Improving an Antibody Fv Against a DUF952 Domain-Containing Protein, One Replacement at a Time

The target is a DUF952 domain-containing protein from Chytriomycetaceae, and the binder is an antibody Fv made of a VH and a VL chain.

Target sequence: MTSQFVYKILTTSQWPIDASKAFPTPIDERDNFVHLSTAVQAHRVASLFYSNEKTIIILTIPVANIKEGELVWEAPVHPAPIPGQEAAPPSTELYPHLYGKLTQELIGRVTEVSQNAEGKWEFTLE
Starting design, the first running best: VH: EVQLQQSGAELVRPGALVKLSCKASGFTSTYHPIHWVKQRPEQGLELIGWIVIANGKTIYDPKFQDKASITADTSSNTAYLQLSSLTSEDTAVYYCARGGRSRLEYWGQGTTLTVSS VL: DIKMTQSPSSMSASLGESVTITCKASRDIEYAISWYQQKPWKSPKTLIYYTNRLADGVPSRFSGSGSGQDYSLTISSLESDDTATYYCLQVYSLLFTFGSGTKLELK

Predicted structure:
Amino acid sequence: MTSQFVYKILTTSQWPIDASKAFPTPIDERDNFVHLSTAVQAHRVASLFYSNEKTIIILTIPVANIKEGELVWEAPVHPAPIPGQEAAPPSTELYPHLYGKLTQELIGRVTEVSQNAEGKWEFTLE
Amino acid sequence: EVQLQQSGAELVRPGALVKLSCKASGFTSTYHPIHWVKQRPEQGLELIGWIVIANGKTIYDPKFQDKASITADTSSNTAYLQLSSLTSEDTAVYYCARGGRSRLEYWGQGTTLTVSS
Amino acid sequence: DIKMTQSPSSMSASLGESVTITCKASRDIEYAISWYQQKPWKSPKTLIYYTNRLADGVPSRFSGSGSGQDYSLTISSLESDDTATYYCLQVYSLLFTFGSGTKLELK
């Protein structure tokens, strides 16, 4: 079943996005595409890489807003694991990558979420 | 129709400089890297480096850092490979190829460079 | 830089047989390997990406496997059209590296 939405997680300092830049985060700049997630992947990404943030911004991006050919499903680019954190999922799982500029026109919804009292991310994505 | 269209064959002398081109057409994004690949006669494939046309970012194999200069023209959606101080070891077919992080999906037809005295 | 050691360098096989080509990476590349076929005077063509996924239009008699540092391409039910040179390519790092190639000839 093809997902209708993909998601981008930002810190509060990375939102609003800078219209002069194609890529909103340093790892997007490093890799030359915007890293995106499915709904299930977004929970994992928040837990693995955003545990030190009190609040994050989740951009809901309708796949229909992305130019054909700019959204590519690829293996994750994986740096060495951070000590004490769970290793990334097996590399056979594909992640959505935007080979293009992340612009306001792509964004369907902006959701601000905070960790709960237990330091866990609880949110529901479509 | 997507394609990579490479410039024609070159016959040059040792010590010269040559600039090969690779025009990308039919693609909706210029953020995919365009790779340059060298193949000497009856030899394997060697990656020289790549460029992202959209922003000009390049990466080179250290073996080619002093030999090759990769540039792009965003208005014509064209990548270039410039080779300097040519020797007989530079005689090869040069391919451009486009792909994401999982494969080189689209290939140009190749440009034959012959360095002959 | 990640070195890819490909073997054998050449082989001959008969129609209908199966052959296996191997590539060993100098480090764990986490399935980030693709395989290419190149026929004389032609550009390379993708066969397999991400270890075992077939590119569009590639027959299922081509298959890939492996993990960690060790990967292979298997071609079953060989056809005369399979005469070509085959290359592996690691795509784990931003600077991709080819194996040295395997020249396959059908008798």
């Amino acid at each position: 079943m093809t997902s209708q939405f993909v998601y981008k997680i930002l810190t509060t300092s990375q939102w609003p996005i800078d219209a002069s830049k194609a890529f909103p985060t340093p790892i997007d700049e490093r890799d030359n595409f915007v890293h995106l997630s499915t709904a299930v992947q977004a929970h994992r990404v928040a837990s693995l890489f955003y545990s030190n943030e009190k609040t994050i911004i989740i951009l809901t991006i309708p796949v229909a807003n992305i130019k054909e050919g700019e959204l590519v499903w690829e293996a994750p680019v994986h740096p060495a694991p951070i000590p004490g954190q769970e290793a990334a999922p097996p590399s056979t799982e594909l992640y959505p990558h935007l080979y293009g500029k992340l612009t306001q026109e792509l964004i369907g919804r902006v959701t601000e979420v905070s960790q709960n009292a237990e330091g866990k991310w609880e949110f529901t994505l479509e | 129709e997507v394609q990579l269209q490479q410039s024609g064959a070159e016959l040059v002398r040792p010590g010269a400089l040559v600039k090969l081109s690779c025009k990308a057409s039919g693609f909706t994004s210029t953020y995919h890297p365009i790779h340059w690949v060298k193949q000497r006669p009856e030899q394997g494939l060697e990656l020289i480096g790549w460029i992202v046309i959209a922003n000009g970012k390049t990466i080179y194999d250290p073996k080619f850092q002093d030999k090759a200069s990769i540039t792009a023209d965003t208005s014509s959606n064209t990548a270039y490979l410039q080779l300097s101080s040519l020797t007989s070891e530079d005689t090869a077919v040069y391919y451009c190829a486009r792909g994401g992080r999982s494969r080189l999906e689209y290939w140009g037809q190749g440009t034959t460079l012959t360095v002959s005295s | 830089d990640i070195k890819m050691t490909q073997s054998p360098s050449s082989m001959s096989a008969s129609l209908g047989e199966s052959v296996t080509i191997t590539c060993k990476a100098s480090r764990d590349i986490e399935y980030a390997i693709s395989w290419y076929q190149q026929k004389p005077w032609k550009s390379p063509k993708t066969l397999i990406y991400y270890t075992n996924r077939l590119a569009d239009g590639v027959p299922s008699r081509f298959s890939g496997s492996g993990s960690g540092q060790d990967y292979s391409l298997t071609i079953s039910s060989l056809e005369s059209d399979d005469t070509a040179t085959y290359y592996c390519l690691q795509v784990y790092s931003l600077l991709f590296t080819f194996g040295s190639g395997t020249k396959l000839e059908l008798k």

No laboratory measurements stand behind this account: every structure and every binding outcome is a computational prediction. Residues are numbered sequentially along each chain shown.

The first candidate carries S29K in VH. Ser29 sits in CDR-H1, where it lies against the target's Glu70 and its side chain hydrogen-bonds to the backbone of the target's Tyr99. Binding to the target after S29K is predicted to be reduced. Lys29 keeps only a marginal contact with Glu70 and loses the bond to Tyr99, while the neighboring VH Thr28 loses its hydrogen bond to the backbone of Glu68. The opposite charges of lysine and Glu70 apparently do not make up for the small polar contact that serine provides. The running best is unchanged.

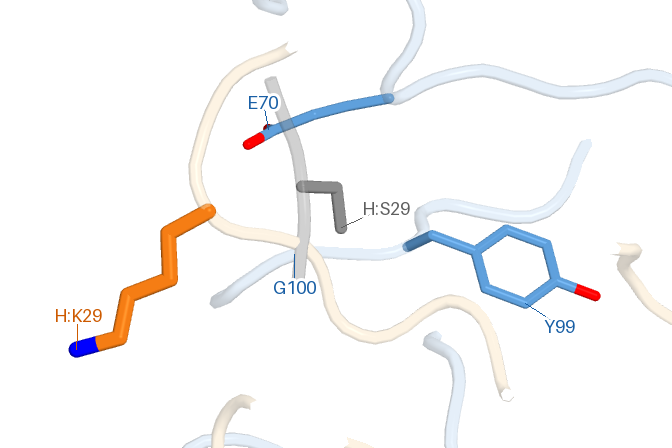
VH S29K beside the target's Glu70, Tyr99 and Gly100, with the old side chain in gray, the new one in orange and the target's residues in blue. Throughout, dashed lines are the polar contacts of just the one model drawn; the discussion ignores those that don't recur across predictions.

The next candidate is S102A, in CDR-H3 of VH. Ser102 has only a slight contact with the target's Glu74. Compared with the running best, S102A is predicted to reduce affinity for the target by a large margin, and it is set aside. The modelled complex no longer settles into a reliable arrangement. Alanine removes a polar hydroxyl, but so slight a contact does not explain so large a drop.

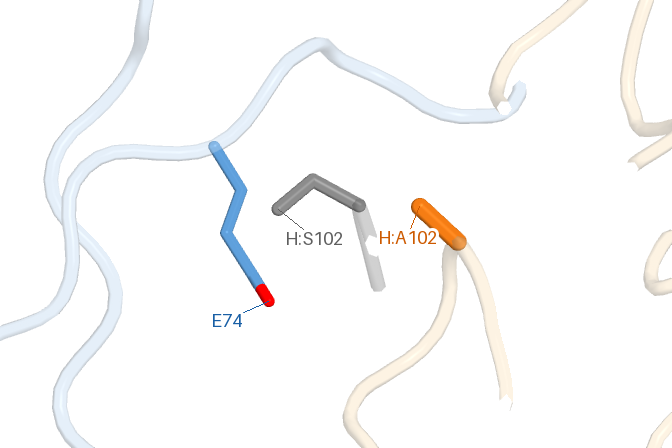
VH S102A near the target's Glu74.

Y31S replaces a CDR-H1 tyrosine of VH that rests against the target's Ala22, Phe23, Tyr99 and Gly100. For this target, Y31S is predicted to be unfavorable, so Tyr31 stays. Ser31 touches only Tyr99, and VH Val52 loses its contact with the target's Asn32. The likely reason is size: serine is too small to replace the broad aromatic surface of tyrosine.

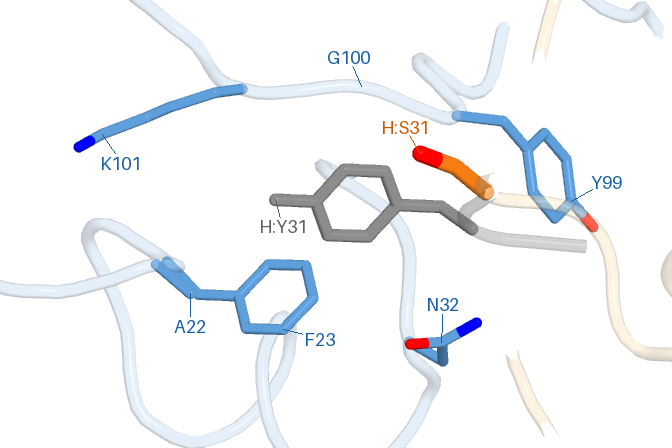
VH Y31S among the target's Ala22, Phe23, Asn32, Tyr99, Gly100 and Lys101.

In VL, L94Q changes a CDR-L3 leucine that only grazes the target's Arg30. The L94Q variant looks, by prediction, like a better binder than the running best, and it becomes the new one. Gln94 lies against Arg30 and its side chain hydrogen-bonds to that residue's backbone; VH Trp50 also gains contact with the target's Asn32. A polar side chain probably suits this spot better than a greasy one, because it can form a hydrogen bond.

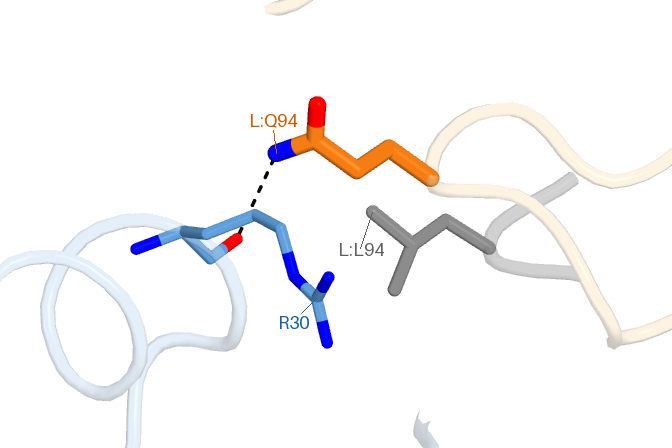
VL L94Q beside the target's Arg30.

A change is made at VH position 31 again, this time Y31D. In the running best, Tyr31 still covers Ala22, Phe23, Tyr99 and Gly100 of the target. The predicted outcome for binding is a steep decline, and the replacement is dropped. No dependable placement of the complex emerges, so the new contacts cannot be read. Aspartate gives up the aromatic ring and brings a negative charge to a largely nonpolar patch, which plausibly accounts for the loss.

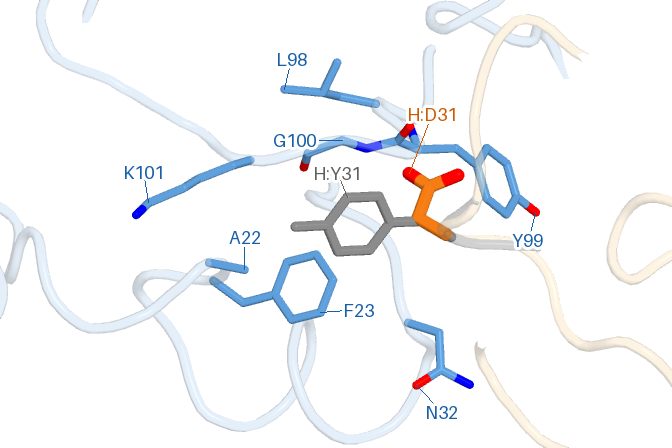
VH Y31D, laid onto the earlier design's pose, near the target's Ala22, Phe23, Asn32, Leu98, Tyr99, Gly100 and Lys101.

S102N returns to CDR-H3 of VH, where Ser102 has no steady contact with the target. Binding to the target after S102N is predicted to be improved, and Asn102 is carried forward. Its side chain lies against the target's Ala75 and hydrogen-bonds to the backbone there. Elsewhere, the backbone of VH Arg101 gains a hydrogen bond to Tyr99, and VL Thr51 meets Pro90. Asparagine is longer than serine and still polar, which probably lets it engage Ala75.

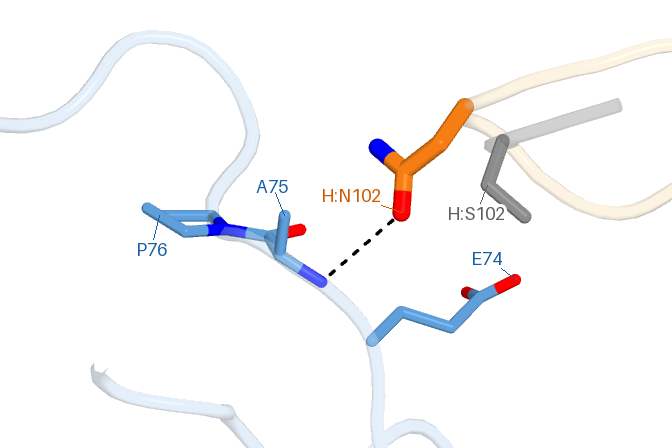
VH S102N beside the target's Glu74, Ala75 and Pro76.

Q94E alters the VL residue that now contacts Arg30 of the target and hydrogen-bonds to its backbone. Compared with the running best, Q94E is predicted to preserve affinity for the target, so Gln94 is retained. Glu94 still lies against Arg30 but without the hydrogen bond, and the backbone of VL Tyr92 loses its bond to the target's His78. Attraction between glutamate and the positively charged arginine may offset these losses.

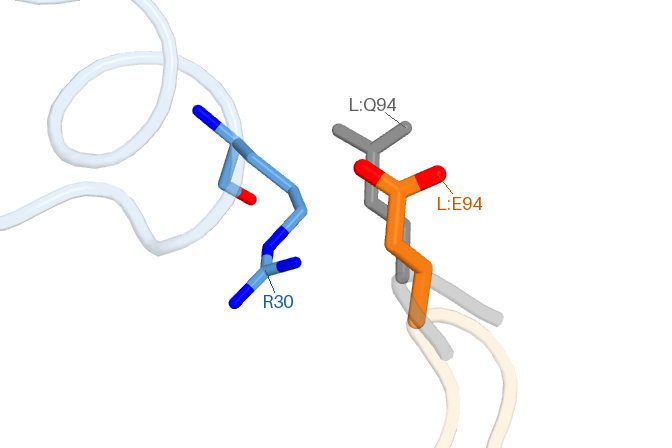
VL Q94E beside the target's Arg30.

N102W/Q94W places a tryptophan in each chain: at VH 102, where asparagine contacts and hydrogen-bonds to Ala75, and at VL 94, where glutamine does the same with Arg30. For this target, the pair is predicted to be unfavorable, and neither replacement is kept. Trp102 spreads over Glu74, Ala75 and Val77 and keeps a hydrogen bond to Ala75, while Trp94 keeps its bond to Arg30 and reaches Asp31 and Asn32. However, VH Arg101 loses a salt bridge with the target's Asp31 and a backbone hydrogen bond to Glu74. The bulk of the tryptophans may disturb Arg101, though the two effects cannot be separated.

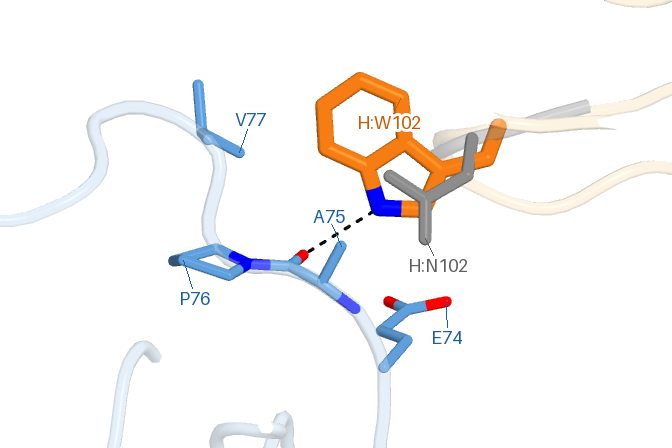
VH N102W among the target's Glu74, Ala75, Pro76 and Val77.

H32M/Y50F also changes both chains. VH His32, in CDR-H1, rests on the target's Tyr99; VL Tyr50, in CDR-L2, rests on Ala75, Pro76 and Pro90. The H32M/Y50F variant looks, by prediction, like a better binder than the running best, and both replacements are carried forward. Met32 touches Val72 as well as Tyr99, and Phe50 meets Ala75, Val77 and Thr92. VH Thr28 gains contacts with Lys67 and Glu68, although the salt bridge from Arg101 to Asp31 is lost. Less polar side chains plausibly suit these surfaces, but the pair leaves open which one helps.

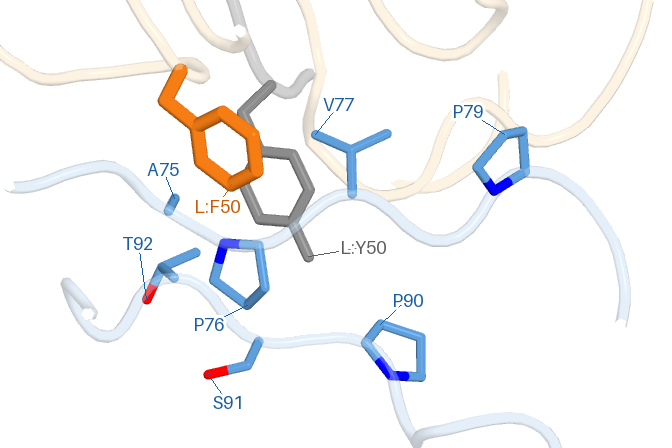
VL Y50F among the target's Ala75, Val77, Pro79, Pro90, Ser91 and Thr92.

A change is then made to the new methionine: M32R, in VH. Met32 lies against the target's Val72 and Tyr99. The predicted outcome for binding is a severe decline, and Met32 remains. Arg32 still touches both residues, while Thr28 loses its contact with Lys67. The contacts alone hardly explain the size of the drop; placing a positive charge against nonpolar Val72 may contribute.

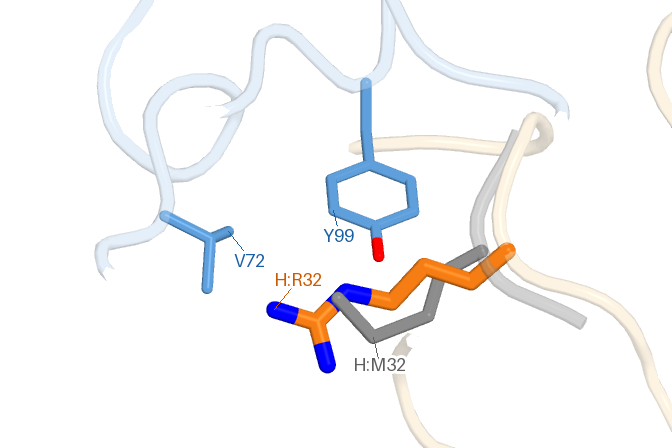
VH M32R beside the target's Val72 and Tyr99.

Y31S is tried once more in VH, now on the updated running best, where Tyr31 covers the same Ala22, Phe23, Tyr99 and Gly100. Binding to the target after Y31S is predicted to be reduced, and tyrosine stays. Ser31 again reaches only Tyr99, and Thr28 loses its contacts with Lys67, Glu68 and Gly69. The missing aromatic bulk remains the likeliest cause.

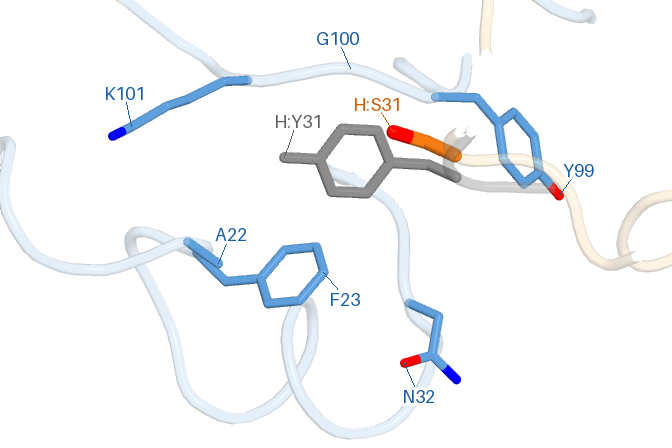
VH Y31S on the updated design, near the target's Ala22, Phe23, Asn32, Tyr99, Gly100 and Lys101.

F50A trims the VL phenylalanine that rests on the target's Ala75, Val77 and Thr92. Compared with the running best, F50A is predicted to preserve affinity for the target, and Phe50 is kept. Ala50 only skims Ala75 and Thr92, while VL Tyr31 gains contact with Ser91. That gain may partly compensate for the lost bulk.

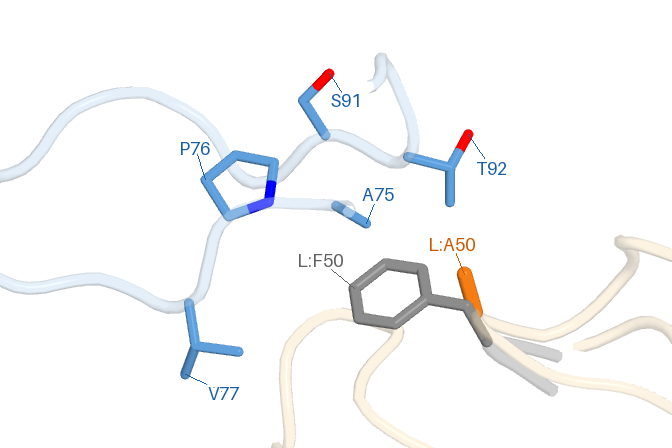
VL F50A among the target's Ala75, Pro76, Val77, Ser91 and Thr92.

Y92I replaces a CDR-L3 tyrosine of VL that lies against the target's Val77, His78 and Pro79 and hydrogen-bonds to the backbone of the last two. For this target, Y92I is predicted to have no clear effect, and Tyr92 stays. Ile92 retains only a faint contact with Val77. The contacts do not explain why so much can be lost at so little predicted cost.

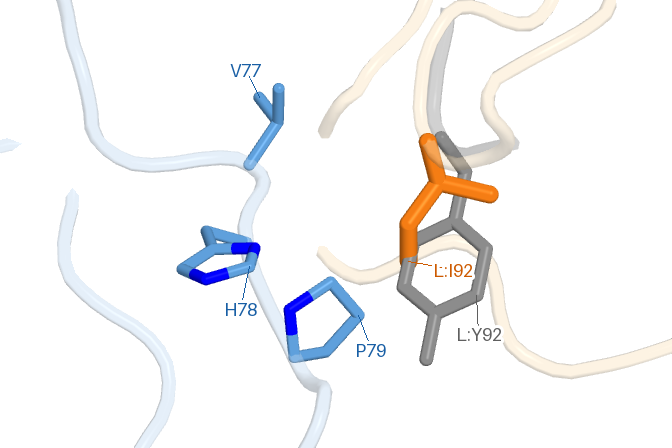
VL Y92I beside the target's Val77, His78 and Pro79.

Y31D is also repeated in VH on the updated running best, with Tyr31 still set against Ala22, Phe23, Tyr99 and Gly100. The Y31D variant looks, by prediction, like a far worse binder than the running best, and it is not adopted. Once more the modelled complex finds no trustworthy arrangement. A charged, non-aromatic side chain again seems poorly matched to this patch.

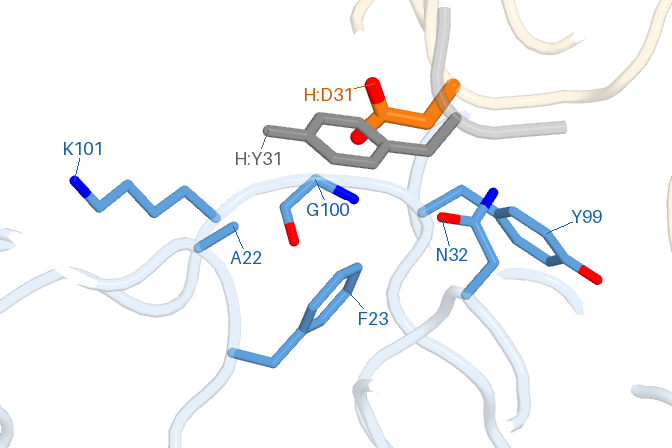
VH Y31D on the updated design, near the target's Ala22, Phe23, Asn32, Tyr99, Gly100 and Lys101.

A change is made to both chains with N102F/Y92F. VH Asn102 touches Glu74 and Ala75 and hydrogen-bonds to the latter's backbone; VL Tyr92 contacts Val77, His78 and Pro79, with hydrogen bonds to the last two. The predicted outcome for binding is a sharp decline, and both original residues stay. Phe102 rests on Ala75, Pro76 and Val77, Phe92 touches only His78, and Thr28 loses its contacts with Lys67 and Glu68. Neither phenylalanine side chain can form hydrogen bonds, a likely shared weakness, but the blame cannot be divided.

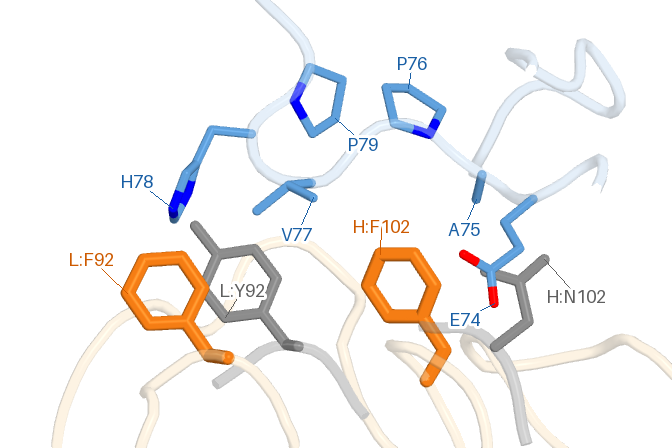
VH N102F and VL Y92F among the target's Glu74, Ala75, Pro76, Val77, His78 and Pro79.

Y31R/F50M changes two VL residues: Tyr31 in CDR-L1, which rests on the target's Pro90 and Thr92, and Phe50, which rests on Ala75, Val77 and Thr92. Binding to the target after Y31R/F50M is predicted to be unchanged, and neither replacement is adopted. Arg31 has only a light contact with Pro90 and Thr92, VL Glu30 loses Pro90, and Met50 keeps Ala75 and Val77. Methionine's nonpolar bulk may help hold position 50 steady.

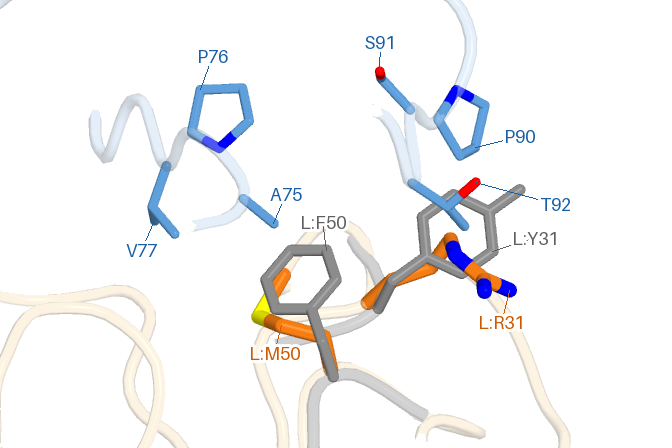
VL Y31R and F50M among the target's Ala75, Pro76, Val77, Pro90, Ser91 and Thr92.

V91A shortens a CDR-L3 valine of VL that makes only a glancing contact with the target's Val77. Compared with the running best, V91A is predicted to preserve affinity for the target, and Val91 is retained. Ala91 makes the same glancing contact, so the smaller side chain probably gives up little.

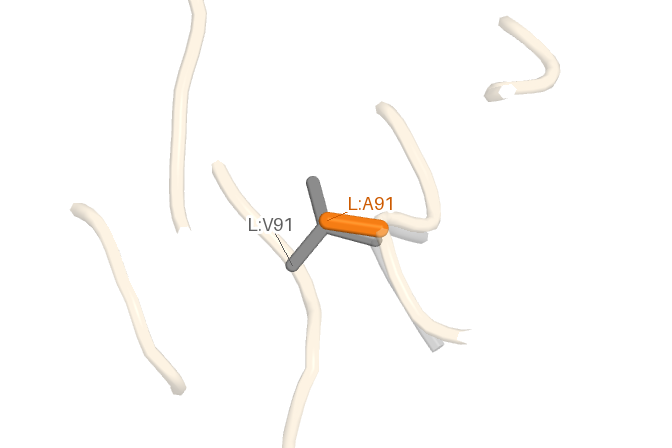
VL V91A, with no target residue close enough to be drawn.

The overall best is therefore the candidate that introduced H32M/Y50F on top of L94Q and S102N. It is predicted to bind far better than the starting design.

Final design: VH: EVQLQQSGAELVRPGALVKLSCKASGFTSTYMPIHWVKQRPEQGLELIGWIVIANGKTIYDPKFQDKASITADTSSNTAYLQLSSLTSEDTAVYYCARGGRNRLEYWGQGTTLTVSS VL: DIKMTQSPSSMSASLGESVTITCKASRDIEYAISWYQQKPWKSPKTLIYFTNRLADGVPSRFSGSGSGQDYSLTISSLESDDTATYYCLQVYSQLFTFGSGTKLELK

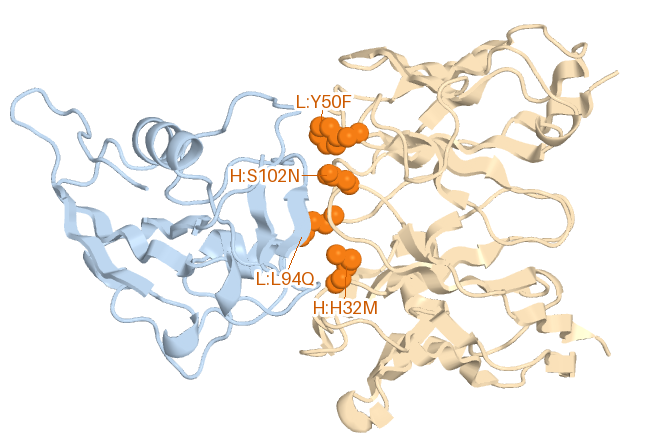
The whole final complex, with the target in pale blue, the binder in pale orange and the side chains that differ from the start as orange spheres.

The predictions favor a binder that keeps a tyrosine at VH 31, against the target's Ala22, Phe23, Tyr99 and Gly100; serine is worse there and aspartate far worse, each time they are tried. VH 29 favors a small polar serine over lysine. VH 102 favors asparagine, which can hydrogen-bond to Ala75; alanine fares far worse than serine, and the large aromatics appear only in losing pairs. VH 32 should avoid arginine beside Val72 and Tyr99, while methionine's own benefit stays uncertain because it arrived with Y50F. At VL 94, glutamine improves on leucine near Arg30, and glutamate does about as well. VL 50, 91 and 92 look more forgiving in the single replacements tried, so their contacts are weaker guides. VH Lys57, which hydrogen-bonds to Glu29, Arg30 and Asn32, and VH Arg101, whose backbone bonds to Glu74 and Tyr99, also appear to support the modelled interface, but neither was replaced, so their importance remains untested.